A protein surface rich in glutamine and other polar residues poses a chemical problem: its groups are already well solvated, and a binder must compensate for the water it displaces. The site studied here, on a putative HIT domain protein from Betaproteobacteria, was largely helical and mixed such residues with a few aliphatic ones. Structures and outcomes alike were computed rather than measured, with effects on binding inferred from modelled complexes and the scoring of their interfaces.

Target sequence: MTPPCPLCHPENEDVLLQNEHLRVIAVHNEPNAPAFCRVIWQRHVAEMTDLLPAERQELMDMVYRVEAAMRQVLRPVKINLASLGNVVPHLHWHVIARFKNDANFPAPIWAAAQREAGMALPENWAQQVKTLLQAV

Starting minibinder of 70 residues: GMSPELEEIVRDLGEIAAWQVYNYGVPLEEFKRKLQRLTKNFKATPAEKAEAKALFEKAYEEKLAKLKAQ

Backbone model:
């Protein structure tokens, strides 16, 4: 019996926005990634090409809205966008703010940490992103 | 009056505006435009728009004062 999919059966997610097709969550359990969101397709499918063209557009438009909100709130040197999904093959996109003094820069956040992360994030950054997503 | 949903978002937007102005120097006008779009999207009446502007300003000033006091 395969373990249940954690994205189909979420526990204690910090949900910033959701509708019948997708949800956006803030990720707080990644100690080396100071500001990290996921855009998750509600239905369990593995790949972007499992979606209809209009569904792909809807998903990526939300990824872009999340990136824009994170750029405004966090002023990162770069946003990283990654689908991946090797561990959880339920379609989602990572939206990750990167800083020169984050634990891994310029390496991906999943590499070994190169330093302790630097400056504190803006107060309640996830709540600020949530509010900006609602104000569009 | 404003719905509780709109009220919460307006208050939050005022606080974000204060944070952004204080820490990043973002022009307050950017957030006033966001408020205008928000109230339009909620189909706010003229009275509700006035209430929203007042709440935004109050939240902005209160948060800005706290940030300056740190």
């Amino acid at each position: 019996m395969t373990p249940p999919c954690p994205l189909c059966h979420p526990e204690n997610e910090d949900v910033l926005l959701q509708n019948e097709h997708l949800r956006v969550i803030a990720v707080h359990n990644e100690p080396n990634a100071p500001a990290f969101c996921r855009v998750i397709w509600q239905r369990h499918v593995a790949e972007m090409t499992d979606l209809l063209p209009a569904e792909r557009q809807e998903l990526m438009d939300m990824v872009y809205r999340v990136e824009a909100a994170m750029r405004q709130v966090l002023r990162p040197v770069k946003i990283n966008l990654a689908s991946l999904g090797n561990v959880v093959p339920h379609l989602h996109w990572h939206v990750i703010a990167r800083f020169k003094n984050d634990a891994n820069f310029p390496a991906p956040i999943w590499a070994a940490a190169q330093r302790e992360a630097g400056m504190a994030l803006p107060e309640n950054w996830a709540q600020q992103v949530k509010t900006l997503l609602q104000a569009v | 009056g404003m719905s509780p949903e709109l009220e919460e978002i307006v208050r939050d937007l005022g606080e974000i505006a204060a944070w952004q102005v204080y820490n990043y120097g973002v022009p307050l006008e950017e957030f006033k435009r966001k408020l205008q779009r928000l109230t339009k999207n909620f189909k706010a009446t003229p009275a509700e728009k006035a209430e929203a502007k007042a709440l935004f300003e109050k939240a902005y000033e209160e948060k800005l004062a706290k940030l300056k006091a740190q």

Each mutant was built on and compared with the template, meaning the best design up to that point. All mutations were in the binder.

## Mutant 1: I9H

Ile9, in the binder's first helix, rested against target Gln134. With I9H the modelled interface improved greatly, and the mutant became the template. His9 packed against target Lys130, Thr131 and Gln134 and hydrogen-bonded to Thr131. The imidazole probably suited this polar patch because it offered both a flat packing face and hydrogen-bonding nitrogens, although contacts also shifted further along the helix.

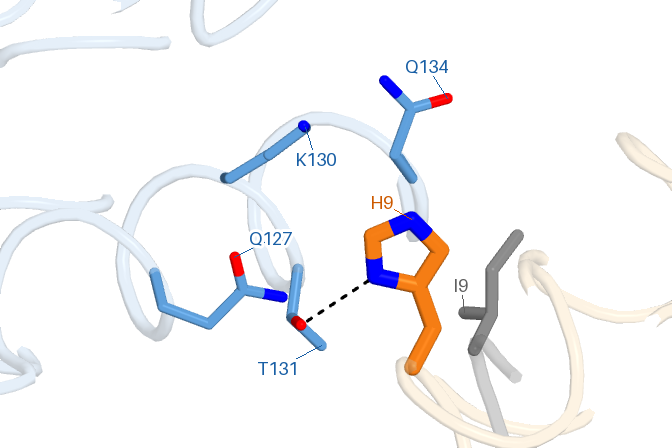
I9H beside target Gln127, Lys130, Thr131 and Gln134, with the old side chain in gray, the new one in orange and target residues in blue. In every panel, a dashed line is a polar contact in that particular model; some don't hold up in repeat predictions, and the text doesn't count them.

## Mutant 2: D12A/W19E

In the first helix, Asp12 hydrogen-bonded to target Gln127 and Thr131, while Trp19 only grazed target Gln72 and Val73. D12A/W19E outperformed the template in silico and replaced it. Ala12 kept the packing against Thr131 without the hydrogen bonds, and Glu19 lightly touched target Gln128. Either avoiding a partly buried carboxylate or removing a poorly used aromatic ring may have helped.

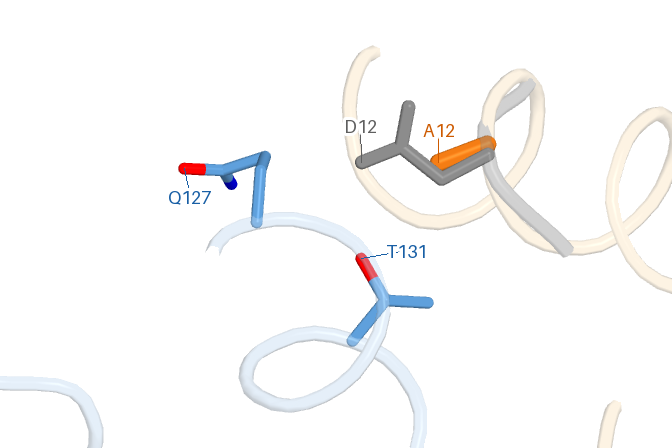
D12A with target Gln127 and Thr131.

## Mutant 3: I16L

Ile16, midway along the first helix, lay against target Gln128, Thr131 and Leu132. I16L left predicted affinity essentially unchanged, so the template was kept. Leu16 retained Gln128 and Leu132 but exchanged Thr131 for target Val73, suggesting that this partly nonpolar patch accepted either isomer.

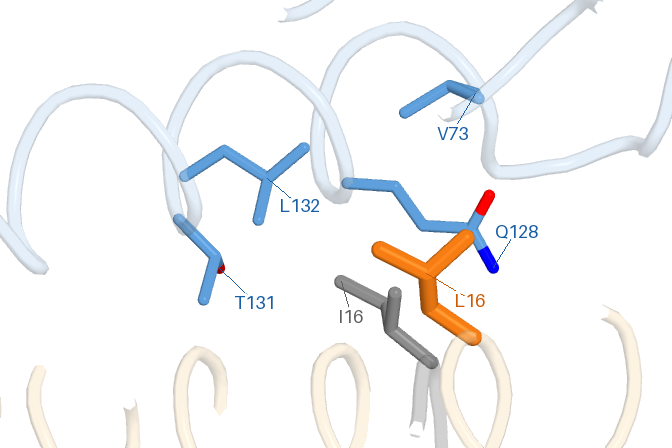
I16L with target Val73, Gln128, Thr131 and Leu132.

## Mutant 4: L38I

Leu38, in the second helix, packed against target Gln134 and Ala135. L38I was expected to reduce affinity and was not retained. Ile38 touched the same residues, so the contacts did not explain the loss. Branching at the β-carbon may have fitted the helix or the surface less well.

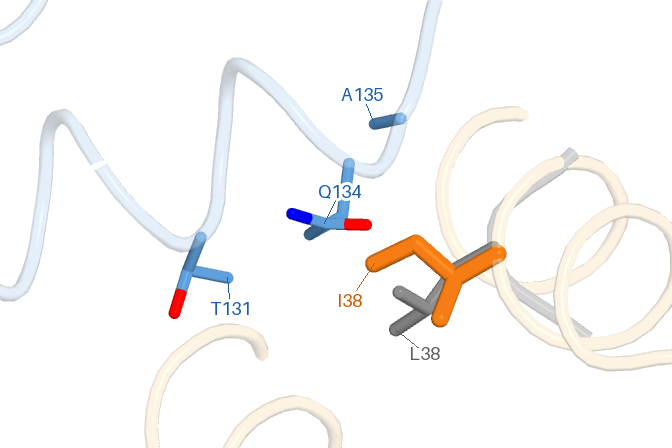
L38I with target Thr131, Gln134 and Ala135.

## Mutant 5: E30I/L38V

E30I/L38V replaced two second-helix residues: Glu30, which hydrogen-bonded to target Gln72, and Leu38, which met target Gln134 and Ala135. The predicted loss was large. Val38 kept both partners, but Ile30 made no stable target contact and binder Phe31 lost its packing against Gln72. The missing hydrogen bond and the shorter, β-branched valine could both have contributed.

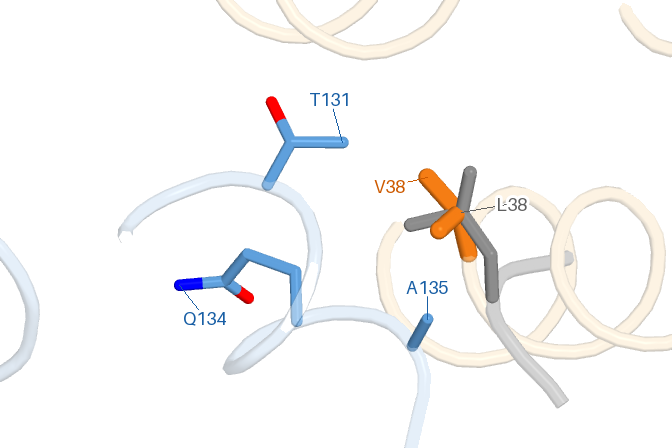
L38V with target Thr131, Gln134 and Ala135.

## Mutant 6: I16H

I16H put an imidazole where Ile16 had contacted target Gln128, Thr131 and Leu132. The mutant was far inferior by the score. It could not be placed reliably on the target, so no new contacts could be assigned. A rigid, polar ring was presumably a poor substitute for an aliphatic chain next to Leu132.

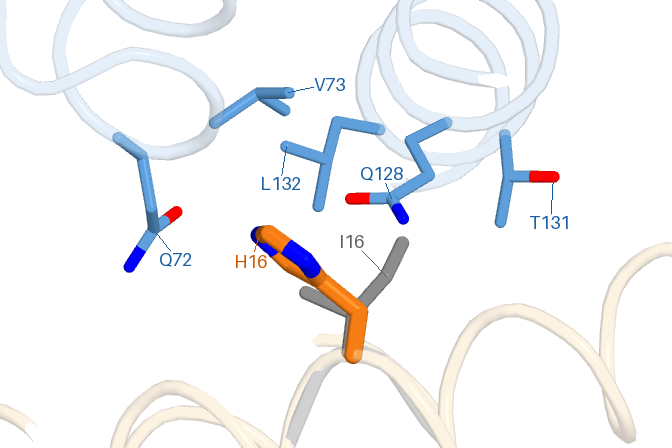
I16H superimposed on the template's pose, with target Gln72, Val73, Gln128, Thr131 and Leu132.

## Mutant 7: F42N

Phe42, in the second helix, made only glancing contact with target Gln134. F42N underperformed in silico and was set aside. Asn42 had no persistent partner on the target. So small a change in contact hardly accounted for the result; the ring may have supported the binder's own fold, and asparagine is a weak helix former.

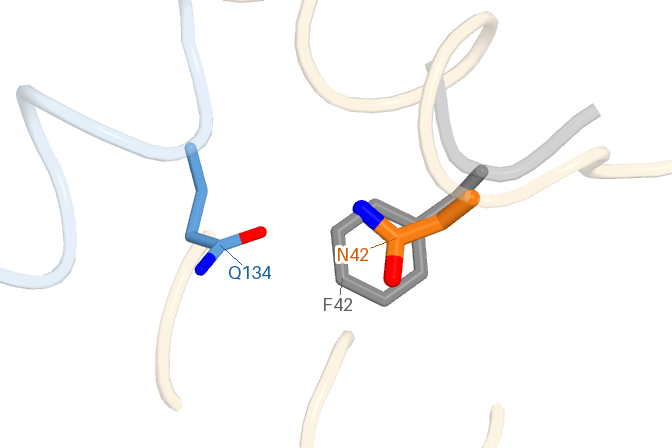
F42N with target Gln134.

## Mutant 8: Q20L/Y24D

Late in the first helix, Gln20 hydrogen-bonded to target Arg75 and the backbone of target Gln72, while Tyr24 lay against Arg75. With Q20L/Y24D the modelled interface deteriorated sharply. Leu20 still packed against Gln72 but lacked both hydrogen bonds, and Asp24 formed a salt bridge with Arg75. That ion pair apparently could not repay the lost bonds and aromatic packing, though neither mutation was tested alone.

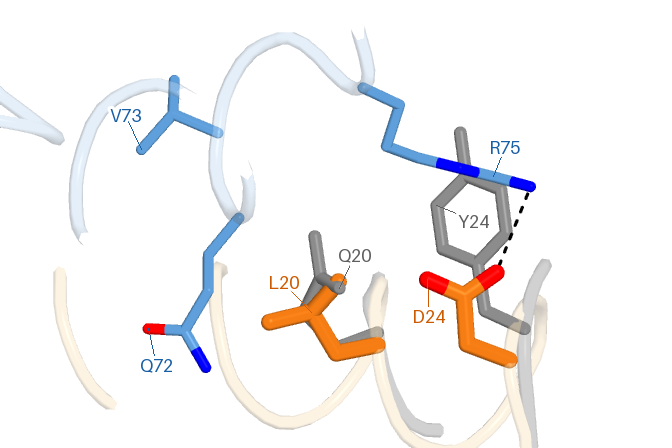
Q20L/Y24D with target Gln72, Val73 and Arg75.

## Mutant 9: F31G/L38M

In the second helix, Phe31 contacted target Gln72, and Leu38 contacted target Gln134 and Ala135. F31G/L38M gave a predicted loss. Met38 kept both partners, whereas Gly31 made no stable contact and binder Glu30 lost its hydrogen bond to Gln72. Glycine may have loosened the helix, but an effect of methionine could not be excluded.

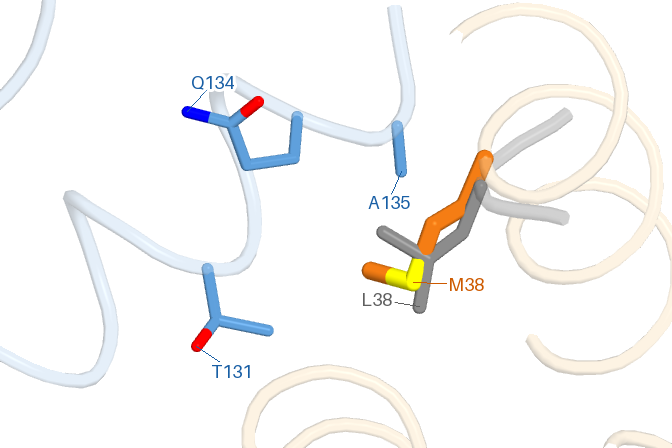
L38M with target Thr131, Gln134 and Ala135.

## Mutant 10: H9I/I16W

H9I/I16W removed the histidine that engaged target Lys130, Thr131 and Gln134, together with the isoleucine that met target Gln128, Thr131 and Leu132. The mutant underperformed severely in silico, and its position on the target was uncertain. Reversing the favorable I9H mutation was probably costly in itself. Tryptophan may also have been too bulky, although its share was unknown.

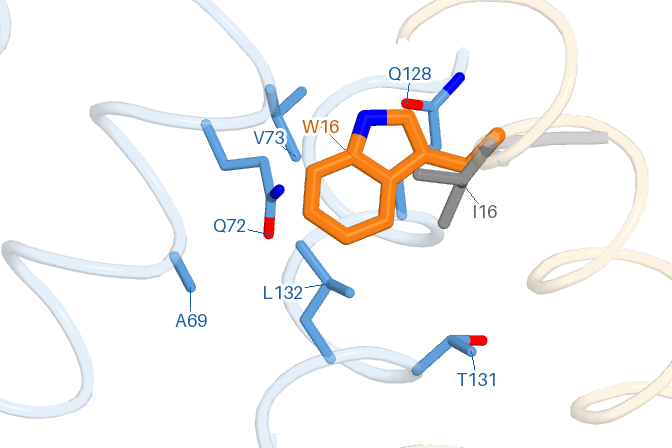
I16W superimposed on the template's pose, with target Ala69, Gln72, Val73, Gln128, Thr131 and Leu132.

## Mutant 11: K34I

Lys34, in the second helix, packed against target Leu132. K34I was expected to reduce affinity greatly, leaving mutant 2 as the template. Ile34 only brushed target Leu132 and Ala135. Binder Leu13 and Ile16 also lost their packing against target Thr131, as did binder Arg37 against target Val136. Lysine's long methylene chain probably provided a reach that isoleucine, although more hydrophobic, could not match.

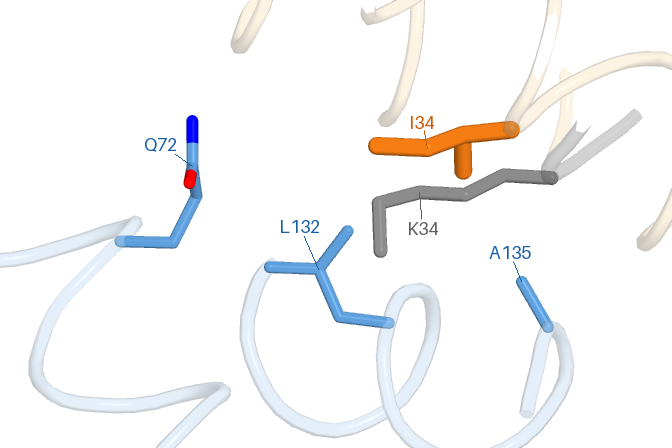
K34I with target Gln72, Leu132 and Ala135.

## Mutant 12: A12T/I16L

Ala12 touched only target Thr131, and Ile16, one turn away, met target Gln128, Thr131 and Leu132. A12T/I16L produced a predicted gain and became the template. Thr12 packed against target Gln127, Gln128 and Thr131, while Leu16 kept Gln128 and Leu132. Because I16L alone had been neutral, the gain likely came from threonine's broader packing, perhaps in cooperation with leucine.

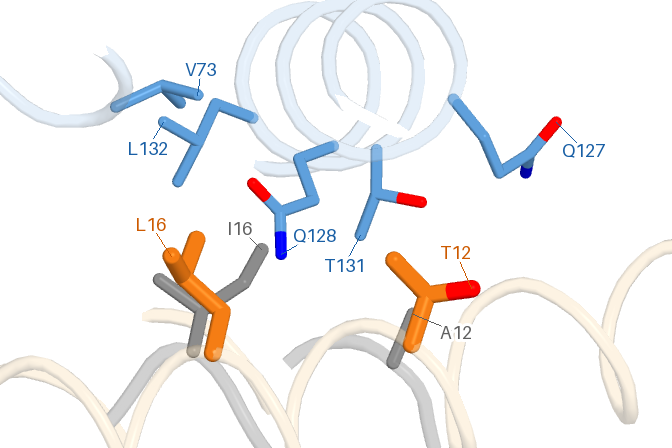
A12T/I16L with target Val73, Gln127, Gln128, Thr131 and Leu132.

## Mutant 13: Y24F

Y24F removed the hydroxyl from Tyr24, which rested against target Arg75. The two designs were comparable by the score, and tyrosine was retained. Phe24 also packed against Arg75, implying that the ring supplied this contact and the hydroxyl added little.

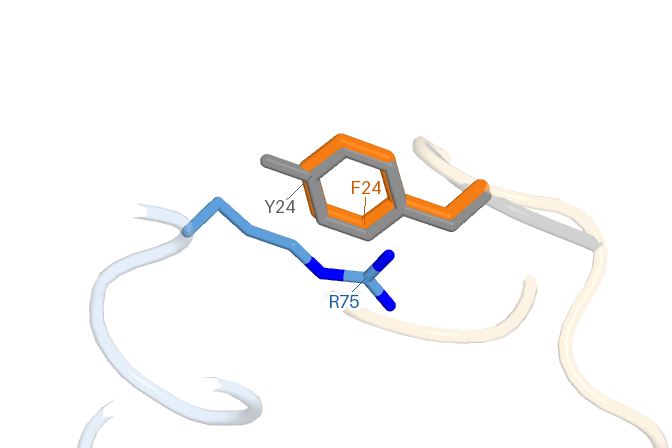
Y24F with target Arg75.

## Mutant 14: T12H/E19Y

Thr12 contacted target Gln127, Gln128 and Thr131, and in this template Glu19 hydrogen-bonded to Gln128. T12H/E19Y caused the modelled interface to deteriorate markedly. His12 kept only Gln127, and Tyr19 found no lasting partner. Histidine may have fitted poorly where the compact threonine had sat, and the lost hydrogen bond may have added to the cost.

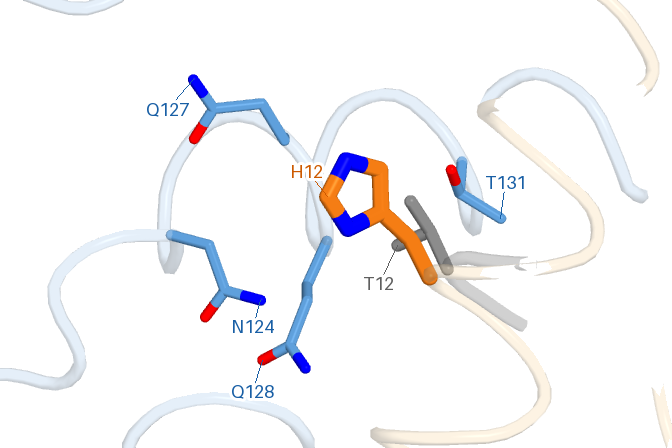
T12H with target Asn124, Gln127, Gln128 and Thr131.

## Mutant 15: E19R/E30D

Glu19 and Glu30 hydrogen-bonded to target Gln128 and Gln72, respectively. E19R/E30D was inferior by the score and was not kept. Arg19 preserved the bond to Gln128, added one to the backbone of target Val73 and packed against target Pro122, but Asp30 had no stable contact. Aspartate was plausibly too short to reach Gln72, although the charge reversal at position 19 may have carried its own penalty.

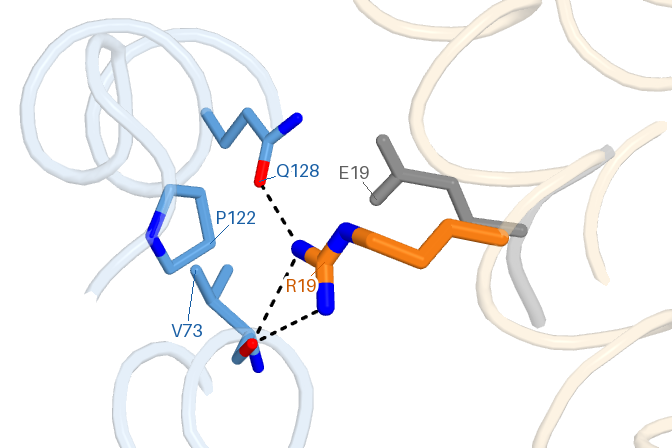
E19R with target Val73, Pro122 and Gln128.

## Mutant 16: L38Y

L38Y introduced an aromatic ring where Leu38 met target Gln134 and Ala135. A large predicted loss followed. Tyr38 kept both partners, but binder Arg37 lost its hydrogen bond to the Ala135 backbone, and binder Leu16 its packing against target Gln128. Binder His9 exchanged packing against Gln134 for a hydrogen bond. The larger ring probably disturbed how both helices sat on the target.

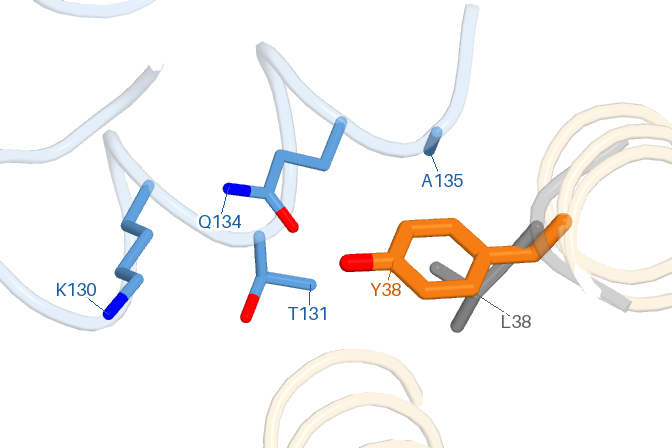
L38Y with target Lys130, Thr131, Gln134 and Ala135.

## Preferences of the site

The best design was mutant 12, which differed from the start by I9H/D12T/I16L/W19E. It far outperformed the starting design in silico, and its interface was predicted with confidence.

Final sequence: GMSPELEEHVRTLGELAAEQVYNYGVPLEEFKRKLQRLTKNFKATPAEKAEAKALFEKAYEEKLAKLKAQ

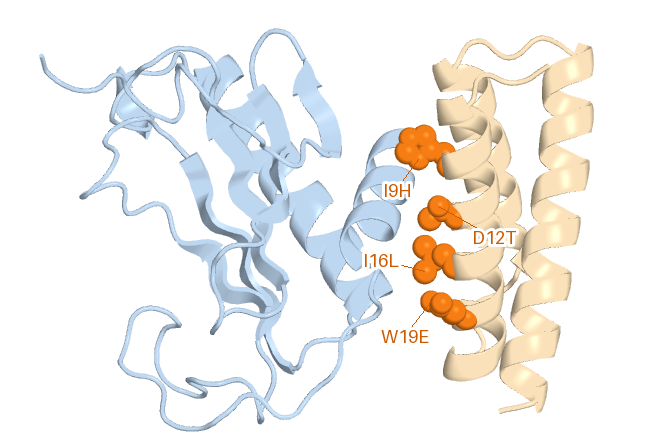
The final complex, with the target in pale blue, the binder in pale orange and side chains that differ from the start as orange spheres.

On the binder's first helix, the predictions favored histidine at position 9 to pack against and hydrogen-bond to target Thr131, a compact threonine at 12, and leucine or isoleucine at 16 beside target Leu132. The best design also used Glu19 and Gln20 as hydrogen-bonding partners for target Gln128, Gln72 and Arg75, while either tyrosine or phenylalanine at 24 served against Arg75. On the second helix, the predictions favored the long Lys34 against target Leu132, Leu38 against target Gln134 and Ala135, and retention of Phe42. Binder Arg37 and Asn41 hydrogen-bonded to the target's C-terminal backbone but were never varied.

The predictions disfavored histidine at 16, isoleucine at 34, isoleucine or tyrosine at 38, and asparagine at 42. Double mutants suggested, less conclusively, avoiding bulky rings at 12 and 16 and keeping Gln20, Glu30 and Phe31 near target Gln72. Overall, the modelled site appeared to reward side chains of suitable length and shape that preserved its hydrogen bonds, whereas added bulk or hydrophobicity alone was no reliable route to improvement.